Scientist: The target is the TRAM domain of RimO, the ribosomal protein uS12 methylthiotransferase from Thermus thermophilus. The site is a surface of strands and loops, and the binder is a helical miniprotein of 94 residues.

Target sequence: QRFVGKTLEVLVDELPEPGLAVGRTYRDSPGIDGVVYVETDGTVRVGERIPVRILRADTYDLHGVQA

Starting binder: QNLYEKFGGMTFVEIVRKALKSEEGAKELLRELVKESSYYSKKSAIAIAKLFVYEAPEKFSKEEIEKLLNIIKEAKKSNKSPKEIFEDLLKELN

The two are predicted to dock like this:
């Protein structure tokens, strides 16, 4: 997948649990609609922009870890 | 809330990894998620379910993992609630 191994900036939309964030890529590219699921250290807040190293991708979404 | 307060100092990802060392641990975590399902949005429940599958132990069969992934895929396209999503995952492991 094109994004795996890359670090993308993710805008955090919600924090379902400590250490897990859900967000979207902060991009100028229209048509990117996927959600990014992010493993975090538990200190992240909604509305924060964080760097995320992408580990996996599925058809619609990305999965990564806070870099 | 009680689950995560009980494990103070551990992130949810760490709790999931610990639970998924066995099929029984996985079932136990899903039962807790069903109990607490009103706490989660659908988006949150999908995120938790995907984490669950991606951290699945090697001991789950390829068929079982595929079925779990199908449950999540269908839940994203449906009007299923967080409770129903976790229940469907738990049922598949039983």
């Amino acid at each position: 997948q094109r994004f795996v191994g890359k670090t993308l900036e993710v805008l955090v939309d919600e924090l379902p649990e400590p250490g897990l964030a859900v967000g979207r890529t902060y991009r100028d590219s229209p048509g990117i609609d996927g959600v990014v699921y992010v493993e975090t250290d538990g200190t992240v807040r909604v509305g924060e922009r964080i760097p995320v190293r992408i580990l996996r991708a599925d058809t619609y979404d990305l999965h990564g870890v806070q870099a | 809330q009680n689950l995560y307060e009980k494990f103070g100092g551990m992130t949810f990802v760490e709790i999931v990894r610990k639970a998924l060392k066995s099929e029984e641990g996985a079932k136990e975590l899903l039962r807790e998620l069903v109990k607490e399902s009103s706490y989660y949005s659908k988006k949150s429940a999908i995120a938790i379910a995907k984490l669950f599958v991606y951290e699945a132990p090697e001991k789950f069969s390829k068929e079982e993992i595929e079925k779990l992934l199908n449950i999540i895929k269908e839940a994203k396209k449906s009007n299923k609630s967080p409770k129903e999503i976790f229940e469907d995952l738990l049922k598949e492991l039983n």

Colleague: All the structures and outcomes here are computed, and none is measured. The starting binder is the first reference, and the model cannot place it reliably on the target.

Scientist: What does binder phenylalanine 12 to lysine do, in helix 2?

Colleague: With no settled pose, Phe12 has no known partners. Computed binding goes down. The variant is also unplaced, so contacts offer no explanation.

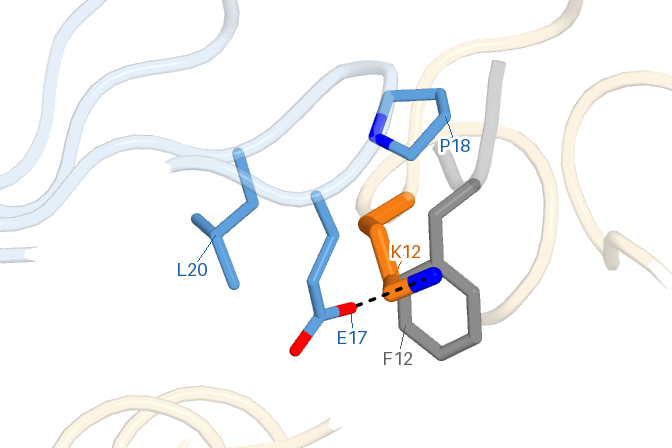
Phenylalanine 12 to lysine, with the old side chain gray, the new one orange, and target Glu17, Pro18 and Leu20 blue. Throughout, dashed lines are the polar contacts of just the one model drawn; the discussion ignores those that don't recur across predictions.

Scientist: And serine 44 to tryptophan, in helix 4?

Colleague: Ser44's contacts are likewise unknown. Predicted affinity is lower, again without a reliable pose. The much larger side chain may be hard to accommodate.

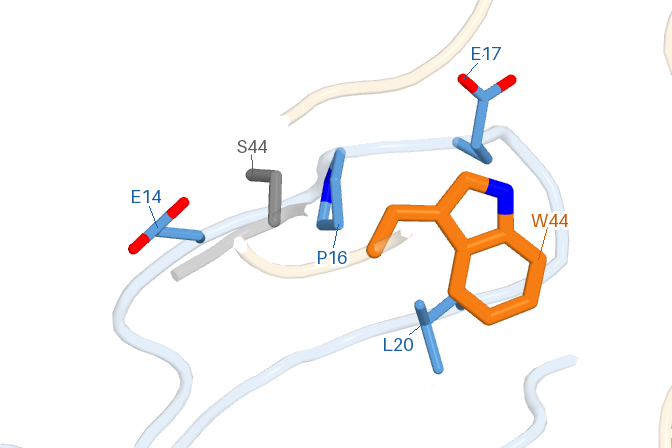
Serine 44 to tryptophan, with target Glu14, Pro16, Glu17 and Leu20.

Scientist: Further along that helix, what about lysine 50 to methionine?

Colleague: Lys50 has no assignable partner, and removing its charge leaves computed binding about the same. The pose stays uncertain, so this says little about the position.

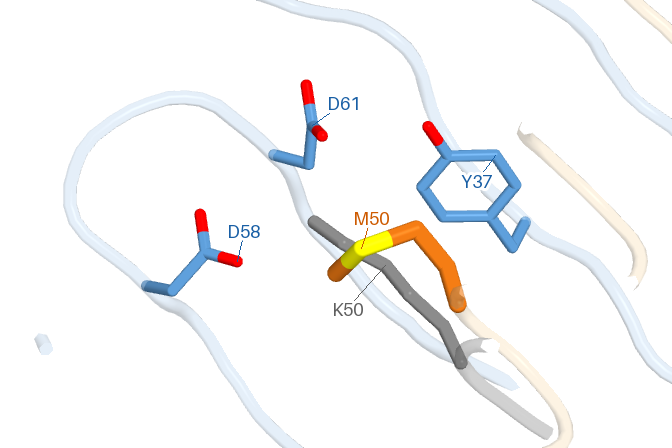
Lysine 50 to methionine, with target Tyr37, Asp58 and Asp61.

Scientist: How does valine 13 to methionine fare, in helix 2?

Colleague: What Val13 touches is unresolved too. Predicted affinity is essentially unchanged, and the longer side chain brings no definite pose.

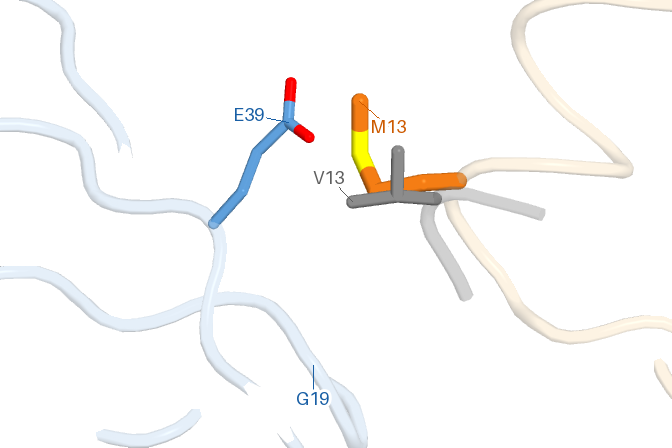
Valine 13 to methionine, with target Gly19 and Glu39.

Scientist: What about tyrosine 40 to glycine, in the loop after helix 3?

Colleague: Tyr40 has no established contacts. Computed binding goes down, and the binder remains unplaced. Glycine removes the ring and loosens the backbone, either of which could matter.

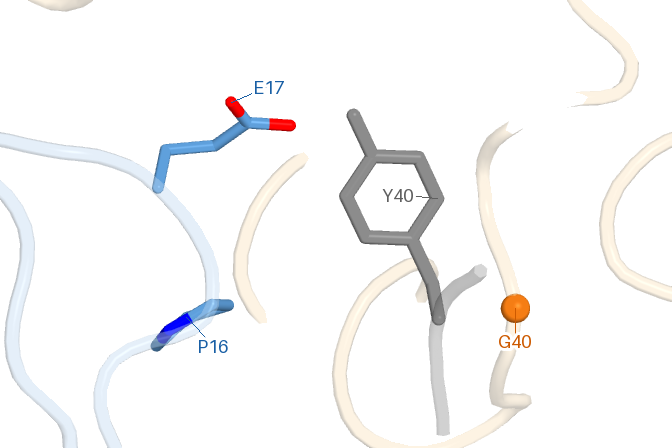
Tyrosine 40 to glycine, with target Pro16 and Glu17.

Scientist: Next door in helix 3, what does tyrosine 39 to lysine do?

Colleague: Tyr39 has no known partner either. Predicted affinity is higher, and this variant becomes the reference. The binder now has a credible pose, with Lys39 forming a salt bridge to target Glu17. Pairing opposite charges probably helps fix its orientation.

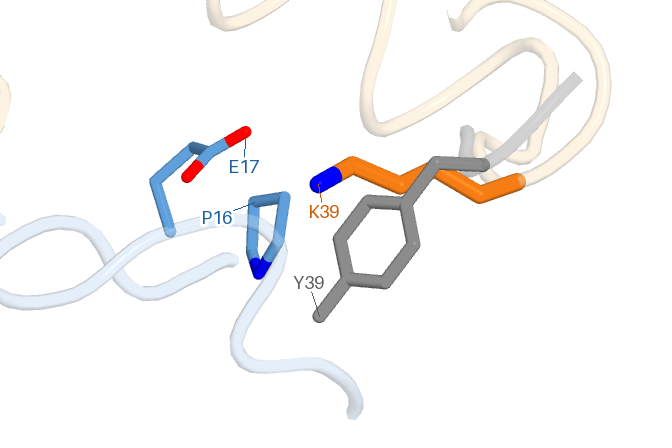
Tyrosine 39 to lysine, with target Pro16 and Glu17.

Scientist: On that reference, what about alanine 47 to valine, in helix 4?

Colleague: Ala47 rests against target Tyr37. Computed binding holds about level, so alanine stays. Valine reaches target Val22 as well, but binder Lys50 loses Tyr37 and binder Tyr54 loses target His63. The gain and losses may cancel.

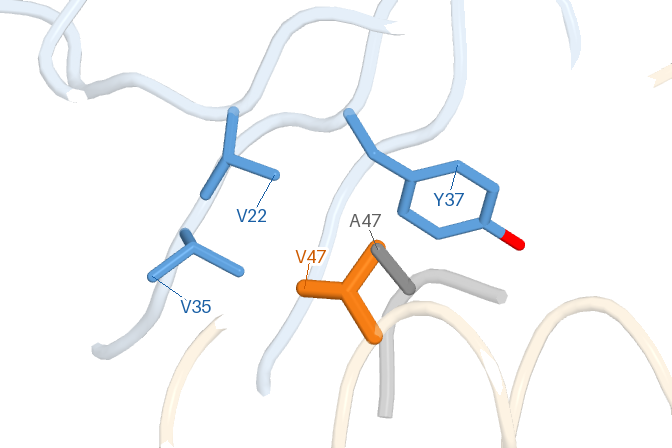
Alanine 47 to valine, with target Val22, Val35 and Tyr37.

Scientist: And serine 44 to glutamate?

Colleague: In this reference, Ser44 hydrogen-bonds to target Glu14 and lies against Pro16. Predicted affinity is far lower, and the pose becomes unreliable. Glutamate would put a negative charge beside Glu14. Since tryptophan also fares poorly, the position probably needs a small hydrogen-bonding side chain.

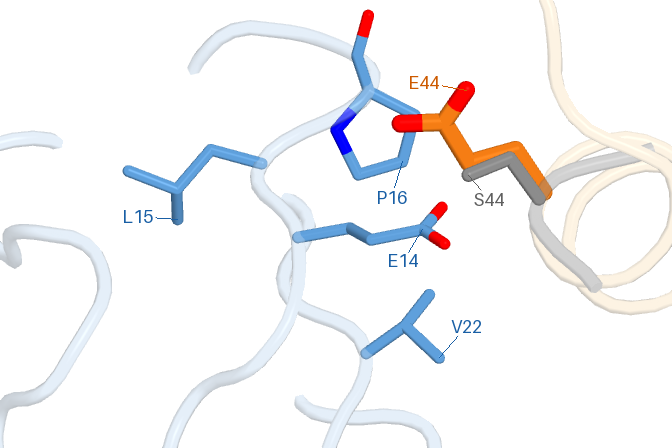
Serine 44 to glutamate, laid onto the earlier design's pose, with target Glu14, Leu15, Pro16 and Val22.

Scientist: What happens with tyrosine 40 to phenylalanine?

Colleague: Tyr40 now covers target Pro16 and Glu17 and hydrogen-bonds to Glu17. Computed binding goes down, with no dependable pose left. Phenylalanine lacks only the hydroxyl, which glycine also removes, so that hydrogen bond likely matters.

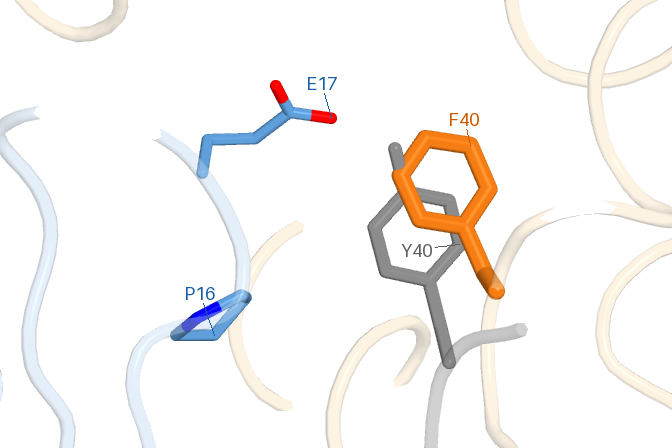
Tyrosine 40 to phenylalanine, with target Pro16 and Glu17.

Scientist: How about phenylalanine 12 to leucine?

Colleague: Phe12 sits against target Glu17 and Leu20, and its backbone hydrogen-bonds to that of Pro18. The substitution sends computed binding sharply down, and the model can no longer place the binder. Neither leucine nor lysine replaces the ring, suggesting that its broad, flat shape matters beyond simple hydrophobicity.

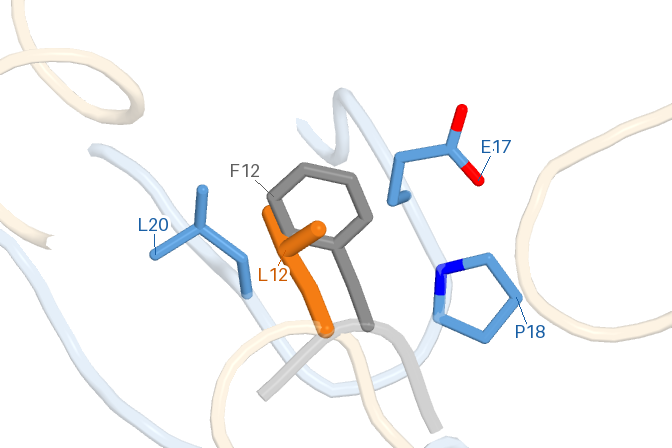
Phenylalanine 12 to leucine, with target Glu17, Pro18 and Leu20.

Scientist: In helix 3, what does glutamate 36 to arginine do?

Colleague: Glu36 has no lasting contact with the target. Predicted affinity is much higher, making this the reference. Arg36 forms a salt bridge with target Glu17, so the charge reversal plausibly turns repulsion into attraction. Binder Tyr4 also gains a hydrogen bond to Glu17, and binder Ile48 meets target Leu20. Less favorably, binder Lys43 nears the like-charged target Arg24, and binder Tyr54 leaves His63.

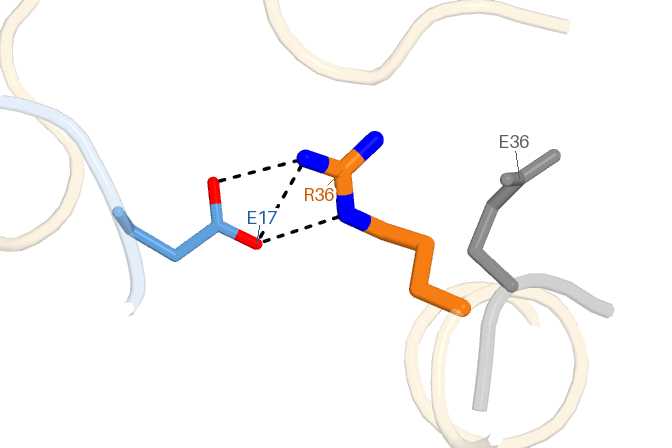
Glutamate 36 to arginine, with target Glu17.

Scientist: What about tyrosine 54 to methionine, in helix 4?

Colleague: Tyr54 leans on target Arg56 and hydrogen-bonds to Asp58. Computed binding hardly moves, and the reference stands. Methionine keeps the Arg56 contact without the hydrogen bond. Meanwhile binder Leu51 reaches target Tyr37, and binder Glu55 is no longer close to the like-charged target Glu39, which may compensate.

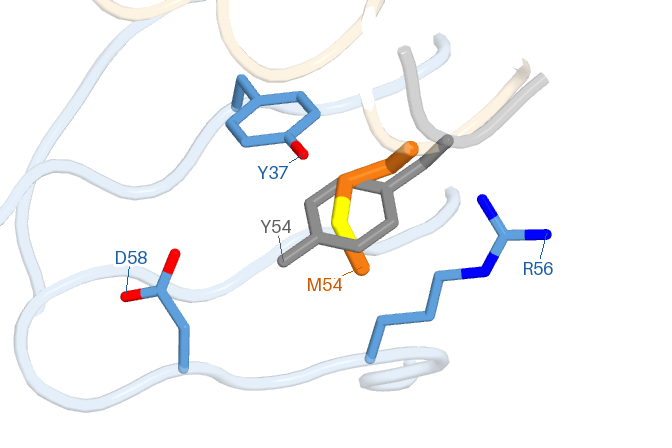
Tyrosine 54 to methionine, with target Tyr37, Arg56 and Asp58.

Scientist: And arginine 36 to alanine?

Colleague: Arg36 is paired with target Glu17. With alanine, predicted affinity is lower. The salt bridge disappears, along with the binder's Tyr4 and Ile48 contacts. This suggests arginine contributes something itself, beyond removing glutamate's negative charge.

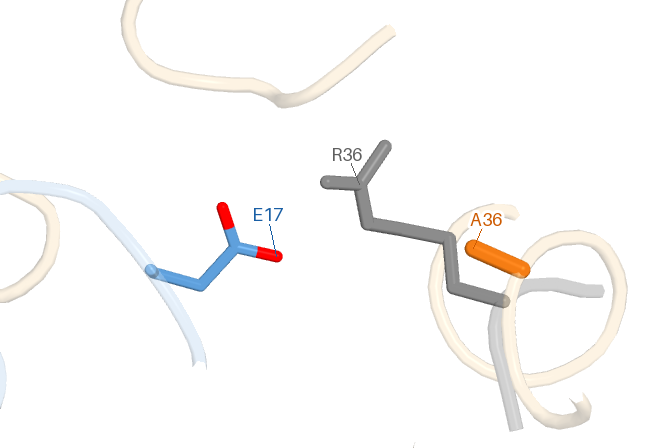
Arginine 36 to alanine, with target Glu17.

Scientist: How does isoleucine 48 to phenylalanine fare, in helix 4?

Colleague: Ile48 touches target Leu20. Computed binding goes down, although the ring keeps Leu20 and adds target Pro16 and Glu17. The contacts do not explain this, though it may crowd a loop that other binder residues already cover.

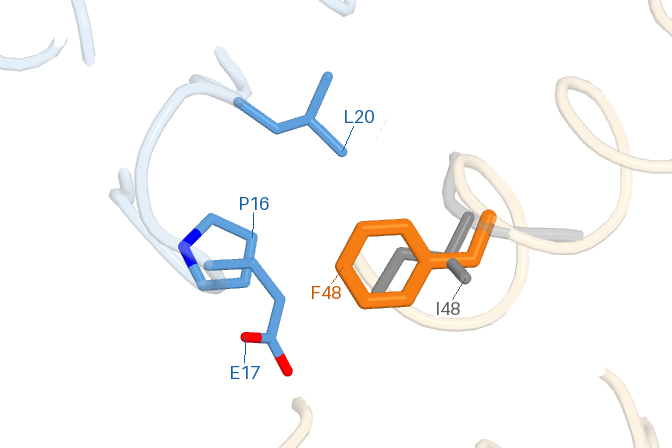
Isoleucine 48 to phenylalanine, with target Pro16, Glu17 and Leu20.

Scientist: What about alanine 47 to phenylalanine?

Colleague: Ala47 still touches only target Tyr37. Computed binding goes up, and the variant takes over as the reference. Phe47 spreads across target Leu20, Tyr37, Val38 and His63, apparently filling a largely nonpolar patch that valine is too short to span.

Elsewhere, binder Leu51 meets Leu20, Tyr54 regains His63, and Lys76 pairs with target Asp58. Salt bridges from binder Arg17 to target Glu39 and binder Lys43 to target Asp13 are lost, but Lys43 also escapes target Arg24.

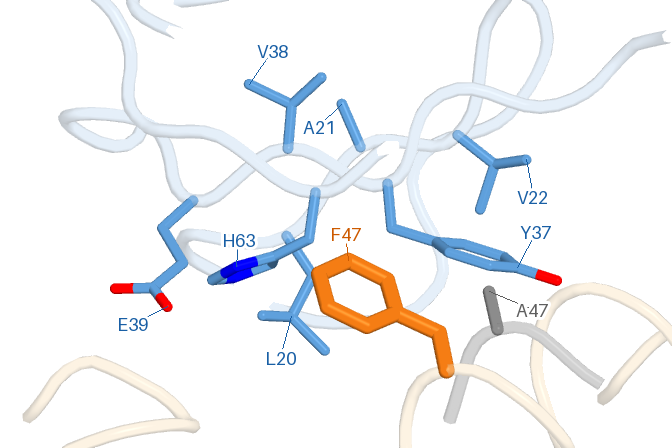
Alanine 47 to phenylalanine, with target Leu20, Ala21, Val22, Tyr37, Val38, Glu39 and His63.

Scientist: And lysine 43 to glutamate, in the same helix?

Colleague: Lys43 lies along target Val22 and Val35. Predicted affinity is about the same, so lysine stays. Glutamate keeps Val35 and hydrogen-bonds to target Tyr37, while binder Lys76 trades its Asp58 salt bridge for a hydrogen bond to Tyr37. Either charge seems acceptable at 43.

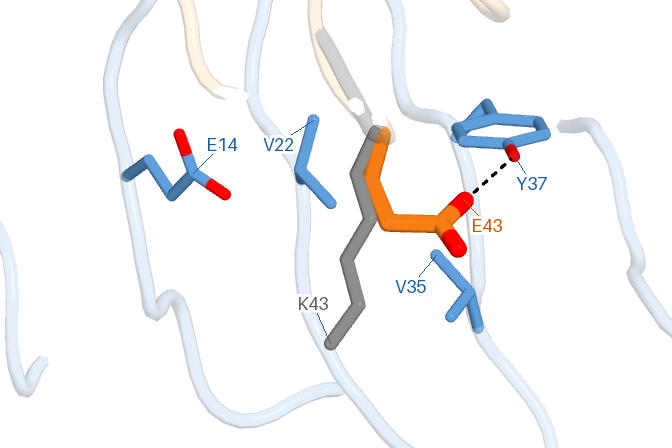
Lysine 43 to glutamate, with target Glu14, Val22, Val35 and Tyr37.

Scientist: What does tyrosine 54 to methionine do with Phe47 present?

Colleague: Tyr54 now rests on both target Arg56 and His63. This time predicted affinity is lower. Methionine keeps only Arg56, although binder Glu55 again avoids target Glu39. The ring probably matters more when it also covers His63, so a substitution's effect can depend on its surroundings.

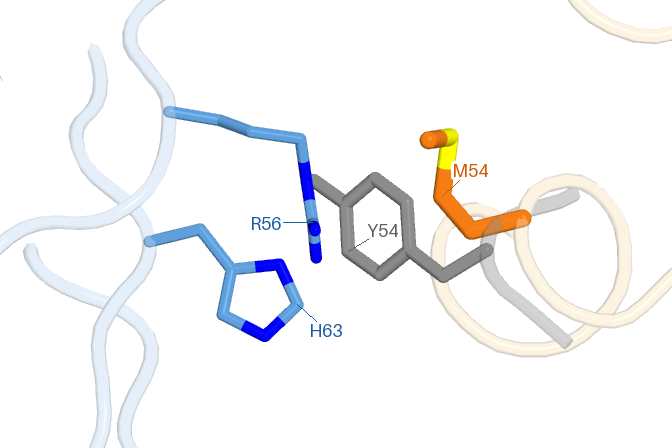
Tyrosine 54 to methionine, with target Arg56 and His63.

Scientist: Which design is best overall?

Colleague: The one combining tyrosine 39 to lysine, glutamate 36 to arginine and alanine 47 to phenylalanine. Its predicted affinity is far higher than the starting binder's, and the model is confident of its interface.

Final binder: QNLYEKFGGMTFVEIVRKALKSEEGAKELLRELVKRSSKYSKKSAIFIAKLFVYEAPEKFSKEEIEKLLNIIKEAKKSNKSPKEIFEDLLKELN

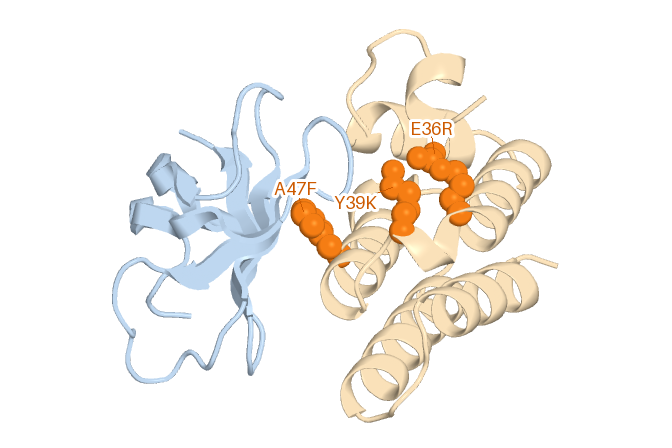
The final complex, with the target pale blue, the binder pale orange, and side chains that differ from the start as orange spheres.

Scientist: So what does this target want from a binder?

Colleague: The predictions favor positive charge near target Glu17, from lysine at binder position 39 and arginine at 36, though Arg36's salt bridge is not among the final model's steady contacts. Around that target loop, they favor phenylalanine at 12, tyrosine with its hydroxyl at 40, and a small serine at 44 to bond with Glu14.

On the strands, they favor a large aromatic at binder position 47 over target Leu20, Tyr37, Val38 and His63, with tyrosine at 54 against Arg56 and His63. Binder Lys50 and Lys76 pair with target Asp58 and Asp61 in the final model, though no variant tests them in that pose.

They disfavor negative charge at binder positions 36 and 44, bulky rings at 44 and 48, and removing the rings at 12, 40 or, once Phe47 is present, 54.